Designing a nanobody against an actinomycete zinc ribbon protein

The surface this nanobody covers combines several beta strands, rich in threonine and valine, with the loops beside them, one of which carries a pair of cysteines. It belongs to a zinc ribbon domain-containing protein from Actinomycetes, and the sequence may represent just one domain. All structures and binding effects here come from computation and have yet to be confirmed by experiment.

Target sequence: MTHRVYCSICGRRFHRRTKTRRHVSYKFWWCETATRGKGNPCHAPQVRETELRRAITCVLDLGEWENDAVLEQVRTITISPNRQAVVTLEDGRVHTITLGEEN

Starting nanobody: QVQLQESGGGLVQAGGSLRLSCTTSGLTSDDYYISWFRQAPGEEREFVGAIYAGNGIRDYADSVKGRFTISRDNAKNTFYLQMNSLKTEDTAVYYCAALVLSRDRRPELRHYWGQGTQVTVSS

Backbone model:
């Protein structure tokens, strides 16, 4: 998914990061601008990788995450402060889906 | 050639209302966001709200939720920021910007800016 997920505010990419909390590690995605500085000028949400995968799997009507199928079909994703994702497919279809909140 | 021009700024009393316009040209599809930002003297530019042209879904900063509304002229390339219940803290130069989606993989998406319009809220 590298180079496919963008911030709807600044247009920069979301980057995959690891967070550890109370001895549990998980992967999340966050706007490049937010990860570089003090604060979050884009008001960008942090998105768990599991939720990003669930949303994409839902849009593609897949039973489970399949990396090759996703890379073949998904052109871009933009993520907004209100956790809306605009998913543009290689065939030109556009879907909007809400990303679940980070726990 | 994408161009954006803000208008409608001015002086208004606290509690009043004002509508800003963002007139666009050079945008040939609805694969873009129109965003509003504001910047007060000595402050960093702050996100206010956005609309995705493709489906009209809107997003707002917490500081303006319930008071500001973004809309689009159905027949024209003009977007509006309706500002109600204005506060002195809303005093700033307001900018509209377009973020254009690309078919190509890019390090970042193209961003176009207007020149800004001054809004001054007096007590």

Residues are numbered sequentially along each chain, without an antibody numbering scheme. Mutations are always in the nanobody, either in its binding loops (CDR1, CDR2 and CDR3) or in the supporting framework. Each round is compared with the reference, the best design so far, beginning with the starting nanobody.

What happens with leucine in place of Ser35 in CDR1 and phenylalanine in place of Tyr52 in CDR2?

Prediction: Binding is predicted to weaken greatly, and the reference stays. Ser35 grazes target Ser8 and Tyr52 rests on target Val86, but the variant has no reliable pose. Crowding by leucine or loss of the tyrosine hydroxyl could be responsible.

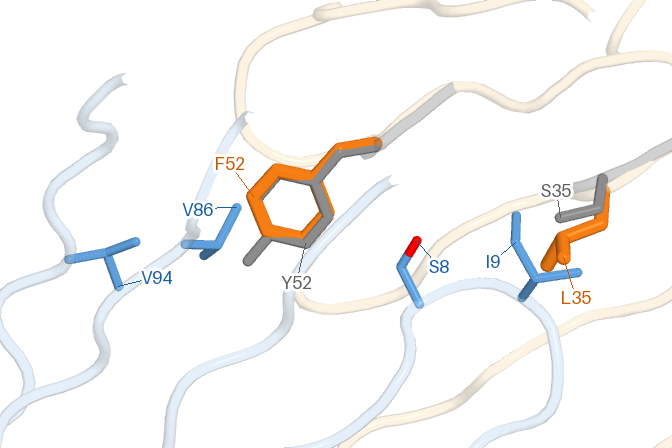
Phe52 and Leu35 laid onto the earlier pose near target Ser8 and Val86, with old side chains gray, new ones orange and target residues blue. Dashes in these pictures mark polar contacts in a single prediction; the description keeps to bonds found in a majority of the models.

What about asparagine in place of Ile57 in CDR2 and lysine in place of Arg106 in CDR3?

Prediction: Predicted affinity rises, and both mutations enter the reference. Ile57 lay against target Thr96, whereas Asn57 hydrogen-bonds to target Asn82 and packs against Gln84. Lys106 keeps the backbone hydrogen bond to target Tyr6, while nanobody Asn55 loses its bond to target Thr96. An amide plausibly suits its polar neighbours, though neither mutation is tested alone.

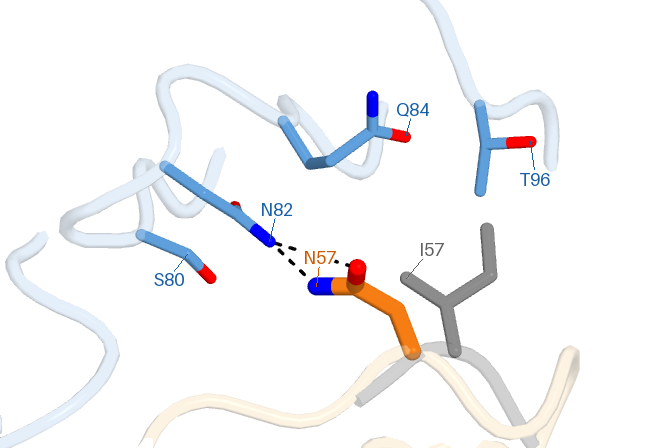
Asparagine in place of Ile57, with target Asn82, Gln84 and Thr96.

How does the design fare with phenylalanine in place of both Tyr52 and CDR3's Leu99?

Prediction: The pair is predicted to be severely damaging and is dropped. In the reference, Tyr52 covers target Val86 and Leu99 fits against target Ser8 and Gly11. No dependable pose emerges, so contacts cannot show which ring is at fault.

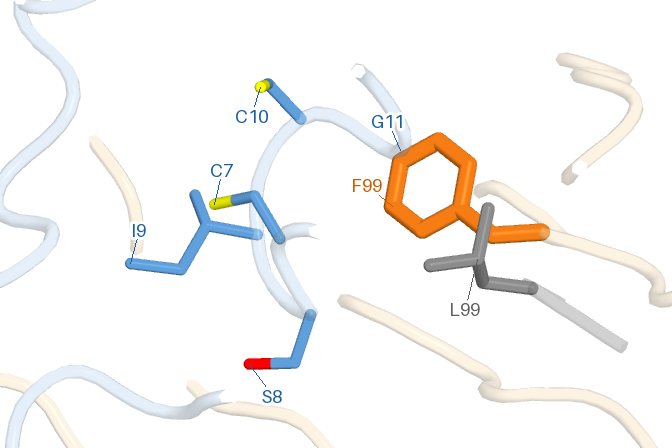
Phenylalanine in place of Leu99, beside target Cys7 through Gly11.

What follows from tyrosine in place of Asn57 and lysine in place of Leu101 in CDR3?

Prediction: Predicted affinity falls, so the reference stands. Tyr57 retains the contacts with target Asn82 and Gln84 and adds a hydrogen bond to Ser80, but nanobody Asp59 loses its hold on target Asn82. Lys101 trades leucine's packing on target Thr78 for a hydrogen bond to Thr76, bringing positive charge near target Arg75. That repulsion may offset the new bonds.

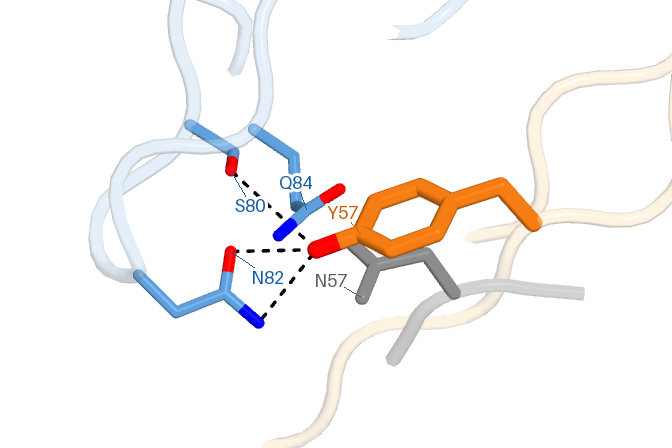
Tyrosine in place of Asn57, with target Ser80, Asn82 and Gln84.

What do threonine in place of Arg103 and proline in place of Glu108 do in CDR3?

Prediction: This variant is predicted to bind more tightly and becomes the reference. Arg103 held a like charge near target Arg75, which the neutral threonine only brushes. Pro108 gives up glutamate's salt bridge to target Arg12 and packs on Arg75 and Thr76. Nanobody Leu109 also reaches target Thr76, while nanobody Arg105 leaves target Arg4 and Glu90. Reduced repulsion and new packing may together outweigh the lost salt bridges.

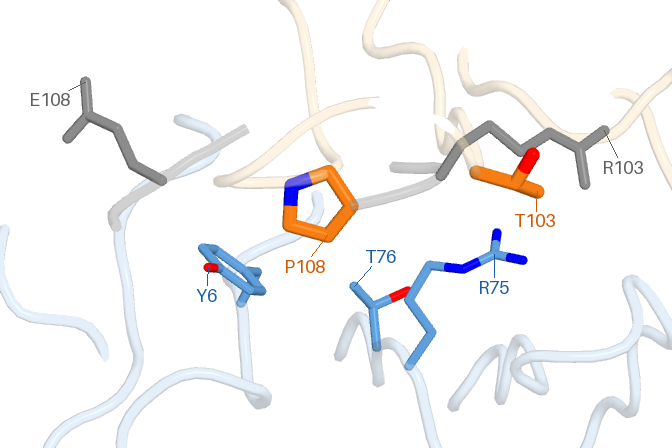
Pro108 and Thr103 near target Tyr6, Arg75 and Thr76, with the old binder laid onto the new pose.

Next, what about tyrosine in place of both Ser102 and Leu109 in CDR3?

Prediction: Predicted affinity decreases sharply, and neither is kept. Position 102 still just skims target Arg75. Tyr109 stays on target Tyr6 and hydrogen-bonds to the backbone of Gly11, but lacks leucine's contact with Thr76. The ring may fit less well, although the contacts hardly explain so large a drop.

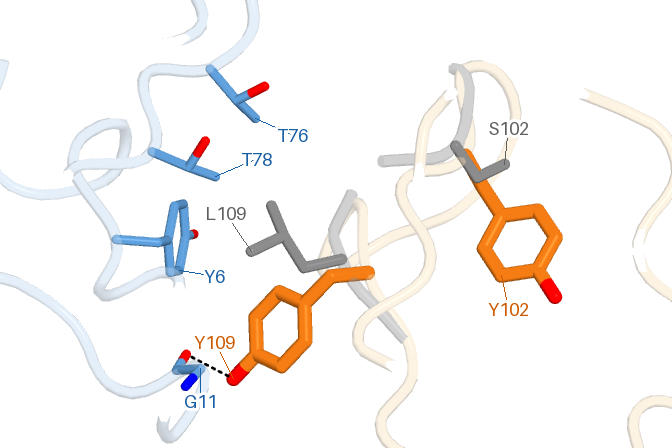
Tyr109 and Tyr102, with target Tyr6, Gly11, Thr76 and Thr78.

How do aspartate in place of Tyr52 and glutamate in place of Ser102 affect binding?

Prediction: They are predicted to weaken it drastically, leaving the reference unchanged. Tyr52 packs against target Val86 and Ser102 hardly meets target Arg75, while the variant cannot be placed with confidence. A short, charged aspartate is probably a poor substitute for a ring lying on valine.

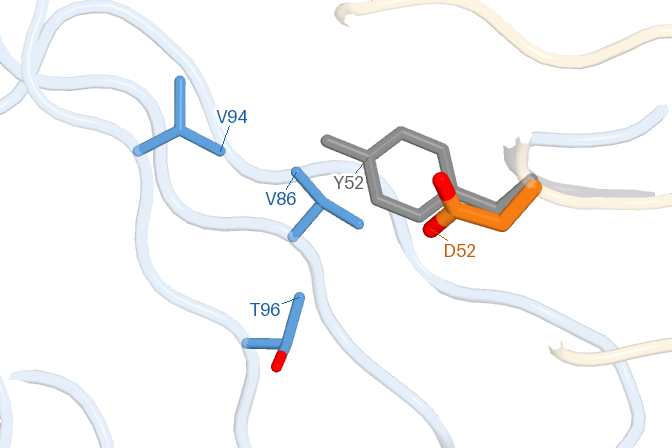
Aspartate in place of Tyr52, laid onto the earlier pose near target Val86, Val94 and Thr96.

What is the effect of isoleucine in place of Thr103 and threonine in place of Leu109?

Prediction: The variant is predicted to bind more weakly and is set aside. Ile103 loses threonine's faint contact with target Arg75. Thr109 still meets target Tyr6 but no longer Thr76, perhaps because it is too short to span both.

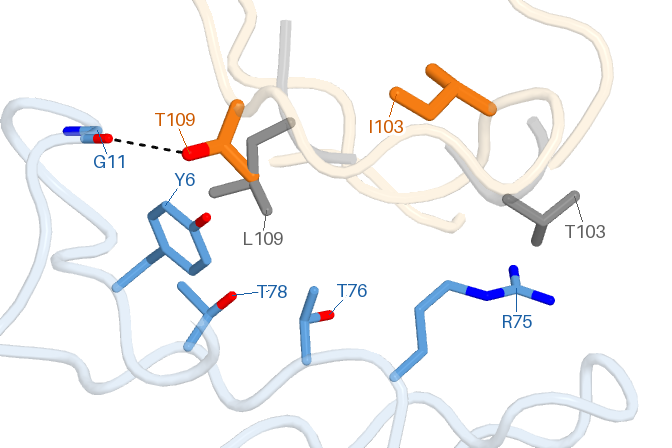
Thr109 and Ile103, with target Tyr6, Arg75 and Thr76.

And valine in place of Pro108, with phenylalanine in place of Leu109?

Prediction: Predicted affinity decreases, and the reference holds. Val108 makes no lasting contact where proline covered target Arg75 and Thr76. Phe109 touches target Tyr6, Gly11 and Thr78 but also leaves Thr76. Proline's rigid ring may help hold the loop against this strand.

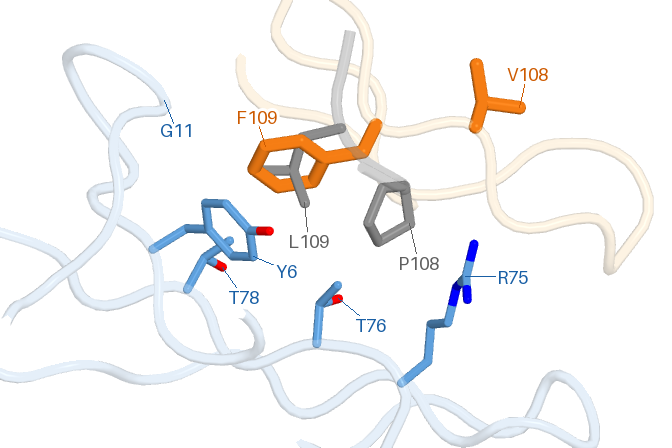
Phe109 and Val108, with target Tyr6, Gly11, Arg75, Thr76 and Thr78.

What comes of aspartate in place of Tyr52 together with asparagine in place of Thr103?

Prediction: The combination is predicted to be highly damaging and is discarded. No trustworthy pose remains to compare with Tyr52 on target Val86 or Thr103 near target Arg75. Aspartate has now given this result with different partners, which points toward position 52.

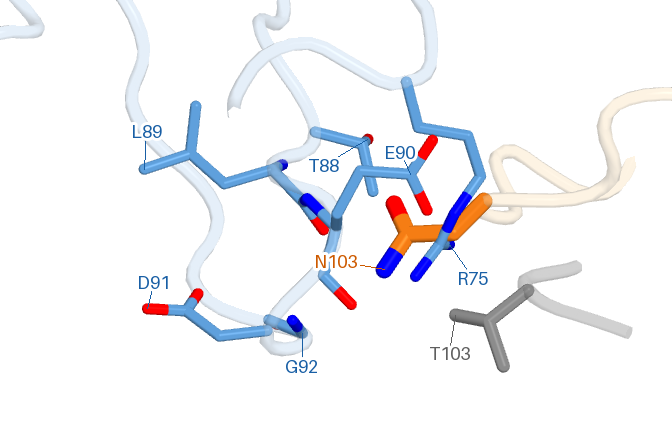
Asparagine in place of Thr103, laid onto the earlier pose near target Arg75, Thr88 and Glu90.

How about isoleucine in place of Leu101 and glycine in place of Ser102?

Prediction: These are predicted to be tolerated, with about the same affinity, so the reference is retained. Leu101 by now packs on target Thr78 and Val86, and isoleucine keeps only Thr78. Gly102 loses a marginal contact with target Arg75, and nanobody Pro108 slips off target Thr76. Similar hydrophobic bulk at 101 may be enough.

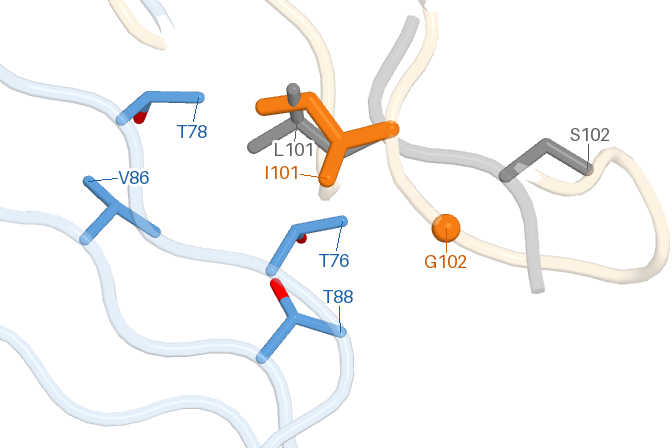
Ile101 and Gly102, with target Thr76, Thr78, Val86 and Thr88.

What changes with serine in place of Tyr33 in CDR1 and histidine in place of Leu101?

Prediction: Predicted affinity falls steeply, and both are rejected. Tyr33 packs on target Ser8 and Thr78 and hydrogen-bonds to the latter, while Leu101 lies on target Thr78 and Val86. The variant finds no convincing pose, possibly because both partners of Thr78 change at once.

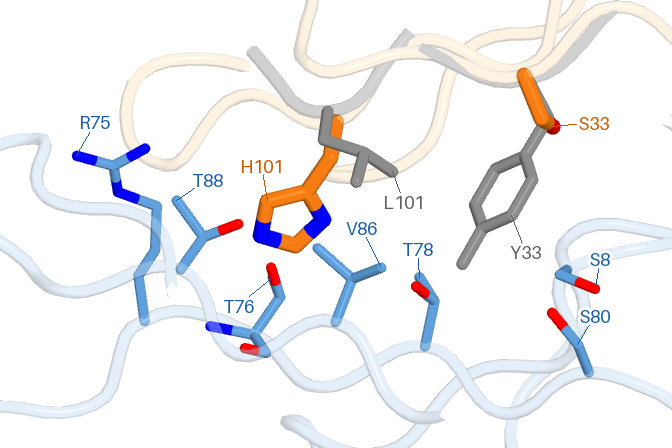
His101 and Ser33 laid onto the earlier pose near target Ser8, Thr78 and Val86.

What results from alanine in place of both Pro108 and Leu109?

Prediction: Much weaker binding is predicted, so the reference stays. The original pair covers target Tyr6, Arg75 and Thr76. Ala108 merely grazes target Gly11 and Ala109 has no stable contact, suggesting that methyl groups are too small to fill this space.

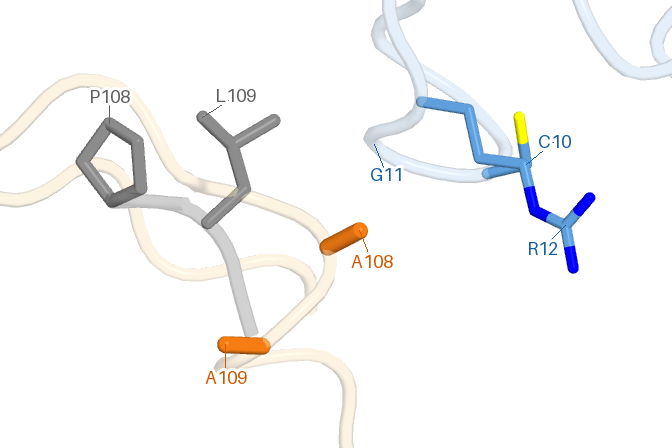
Ala108 and Ala109 with target Cys10, Gly11 and Arg12, the old binder laid onto the new pose.

What about proline in place of Ser35 and methionine in place of Tyr52?

Prediction: Predicted affinity decreases greatly, and the pair is not carried forward. Ser35 sits lightly against target Ser8 and Tyr52 against target Val86, but the variant's placement is uncertain. Proline may distort the nanobody's backbone, or flexible methionine may fail to replace the ring.

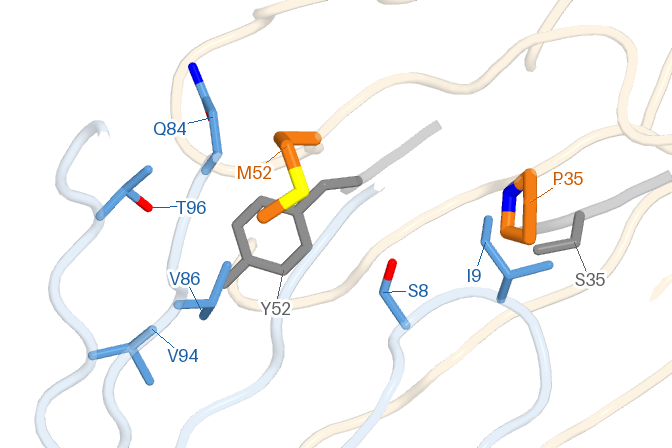
Met52 and Pro35, with target Ser8, Ile9, Val86 and Thr96.

How does aspartate in place of both CDR2's Asn55 and Ser102 turn out?

Prediction: It is predicted to weaken binding, and the reference is unchanged. Asn55 brushes target Gln84 and Thr96, Asp55 only Thr96, and position 102 stays at the fringe of target Arg75. Nanobody Phe47 loses its packing on target His43. These small shifts offer no clear explanation.

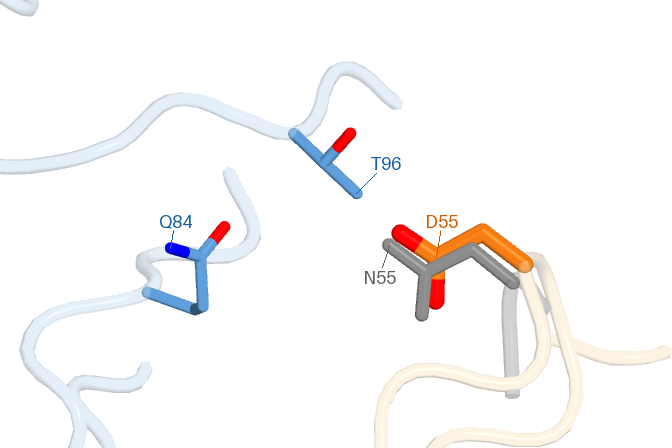
Aspartate in place of Asn55, with target Gln84 and Thr96.

What do tyrosine in place of Leu101 and isoleucine in place of Leu109 bring?

Prediction: This design is predicted to bind far more weakly and is dropped. Tyr101 hydrogen-bonds to target Thr78 and reaches Thr76, but leaves Val86. Ile109 keeps target Tyr6 and loses Thr76. Shape may matter as much as hydrophobicity here, though either mutation could account for the loss.

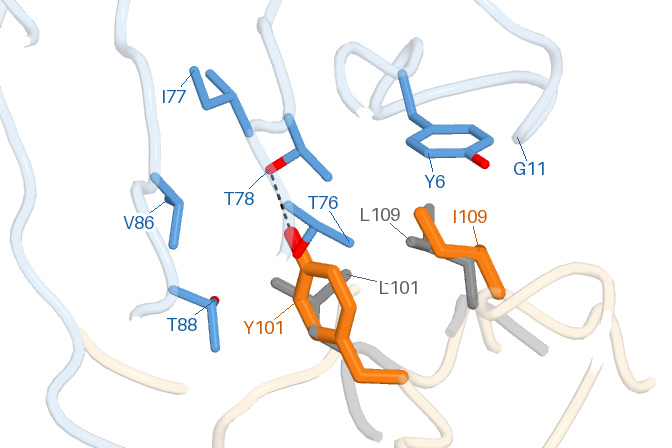
Tyr101 and Ile109, with target Tyr6, Thr76, Thr78 and Val86.

What happens with glutamate in place of Leu101 and arginine in place of Ser102?

Prediction: Predicted affinity falls, and the reference remains. Glu101 forms a salt bridge with target Arg75 and a hydrogen bond to Thr76, abandoning Thr78 and Val86. Arg102 loses serine's light touch on target Arg75, and nanobody Leu109 comes off target Thr76. The salt bridge apparently cannot make up for the lost packing.

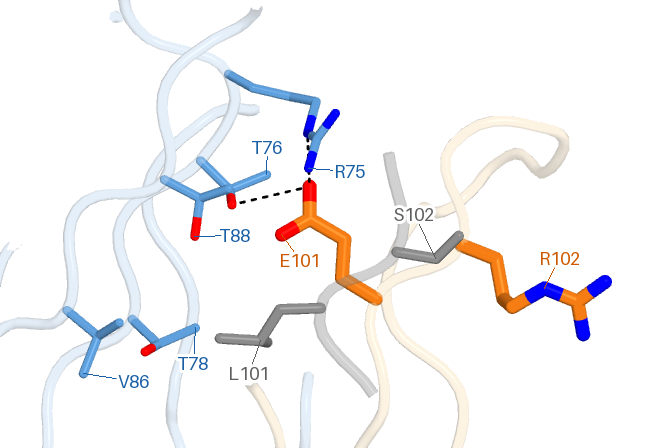
Glu101 and Arg102, with target Arg75, Thr76, Thr78 and Val86.

What about asparagine in place of Asp31 and methionine in place of Ile34, both in CDR1?

Prediction: The pair is predicted to be advantageous and joins the reference. Asp31 scarcely reached target Val94, whereas Asn31 packs against it and hydrogen-bonds to target Thr88. Position 34 has no persistent target contact either way, and nanobody His111 loses a hydrogen bond to the backbone of target Cys10. A neutral amide probably sits more easily beside valine, but an indirect effect of methionine is possible.

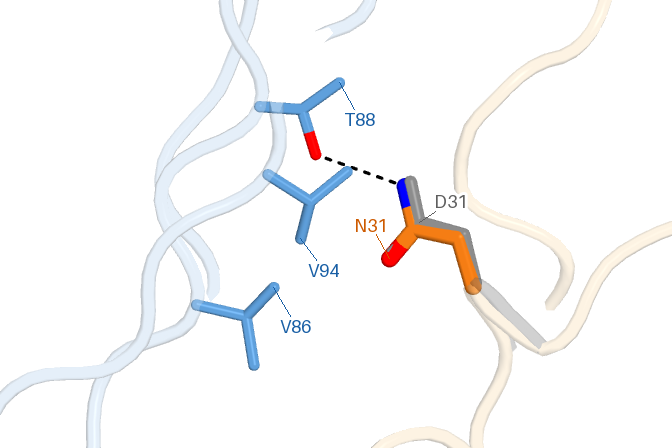
Asparagine in place of Asp31, with target Val86, Thr88 and Val94.

How do histidine in place of Asn57 and arginine in place of CDR3's His111 compare?

Prediction: Predicted affinity is essentially unchanged, so the reference stays. His57 hydrogen-bonds to target Gln84 instead of Asn82. Arg111 keeps the bond to the backbone of target Ile9 but loses the packing on Cys10. Both positions seem to allow another polar side chain.

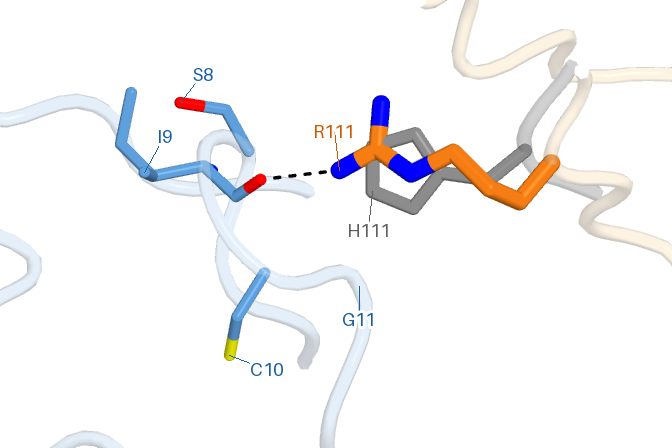
Arginine in place of His111, beside target Ser8 through Gly11.

The best design overall carries Asn31, Met34, Asn57, Thr103, Lys106 and Pro108. It has a confidently modelled interface and is predicted to bind much more tightly than the starting nanobody.

Final nanobody: QVQLQESGGGLVQAGGSLRLSCTTSGLTSDNYYMSWFRQAPGEEREFVGAIYAGNGNRDYADSVKGRFTISRDNAKNTFYLQMNSLKTEDTAVYYCAALVLSTDRKPPLRHYWGQGTQVTVSS

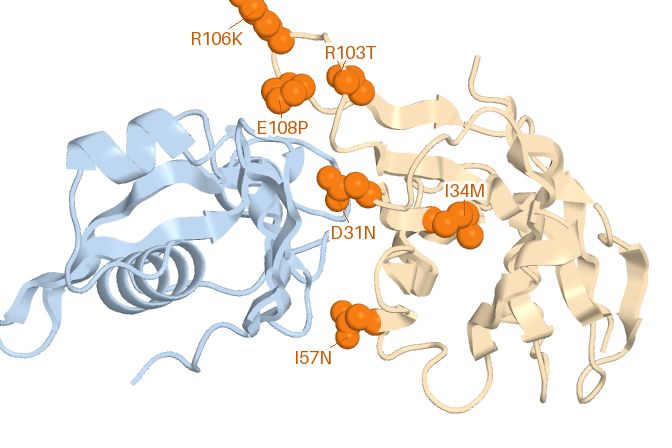
The whole final complex, target pale blue and nanobody pale orange, with side chains that differ from the start as orange spheres.

The predictions favor a binder that packs closely over the target's strands, with tyrosine at 33 against target Ser8 and Thr78, tyrosine at 52 on target Val86, and leucine or isoleucine at 101 on target Thr78. Proline at 108 and leucine at 109 cover target Tyr6, Arg75 and Thr76. Nanobody Phe37, Phe47, Leu99 and His111 meet the target's loop from Ser8 to Gly11. Around this core, neutral polar groups are preferred: asparagine at 31 beside target Thr88, asparagine or histidine at 57 near target Asn82 and Gln84, and threonine at 103 beside target Arg75. Nanobody Arg58 and Asp59 add hydrogen bonds to target Asn82.

The predictions argue against replacing Tyr52 or Leu109, putting positive charge near target Arg75, or trading the packing at 101 for a charged group. Because mutations come in pairs, these preferences are inferences, firmest where the same pattern recurs with different partners.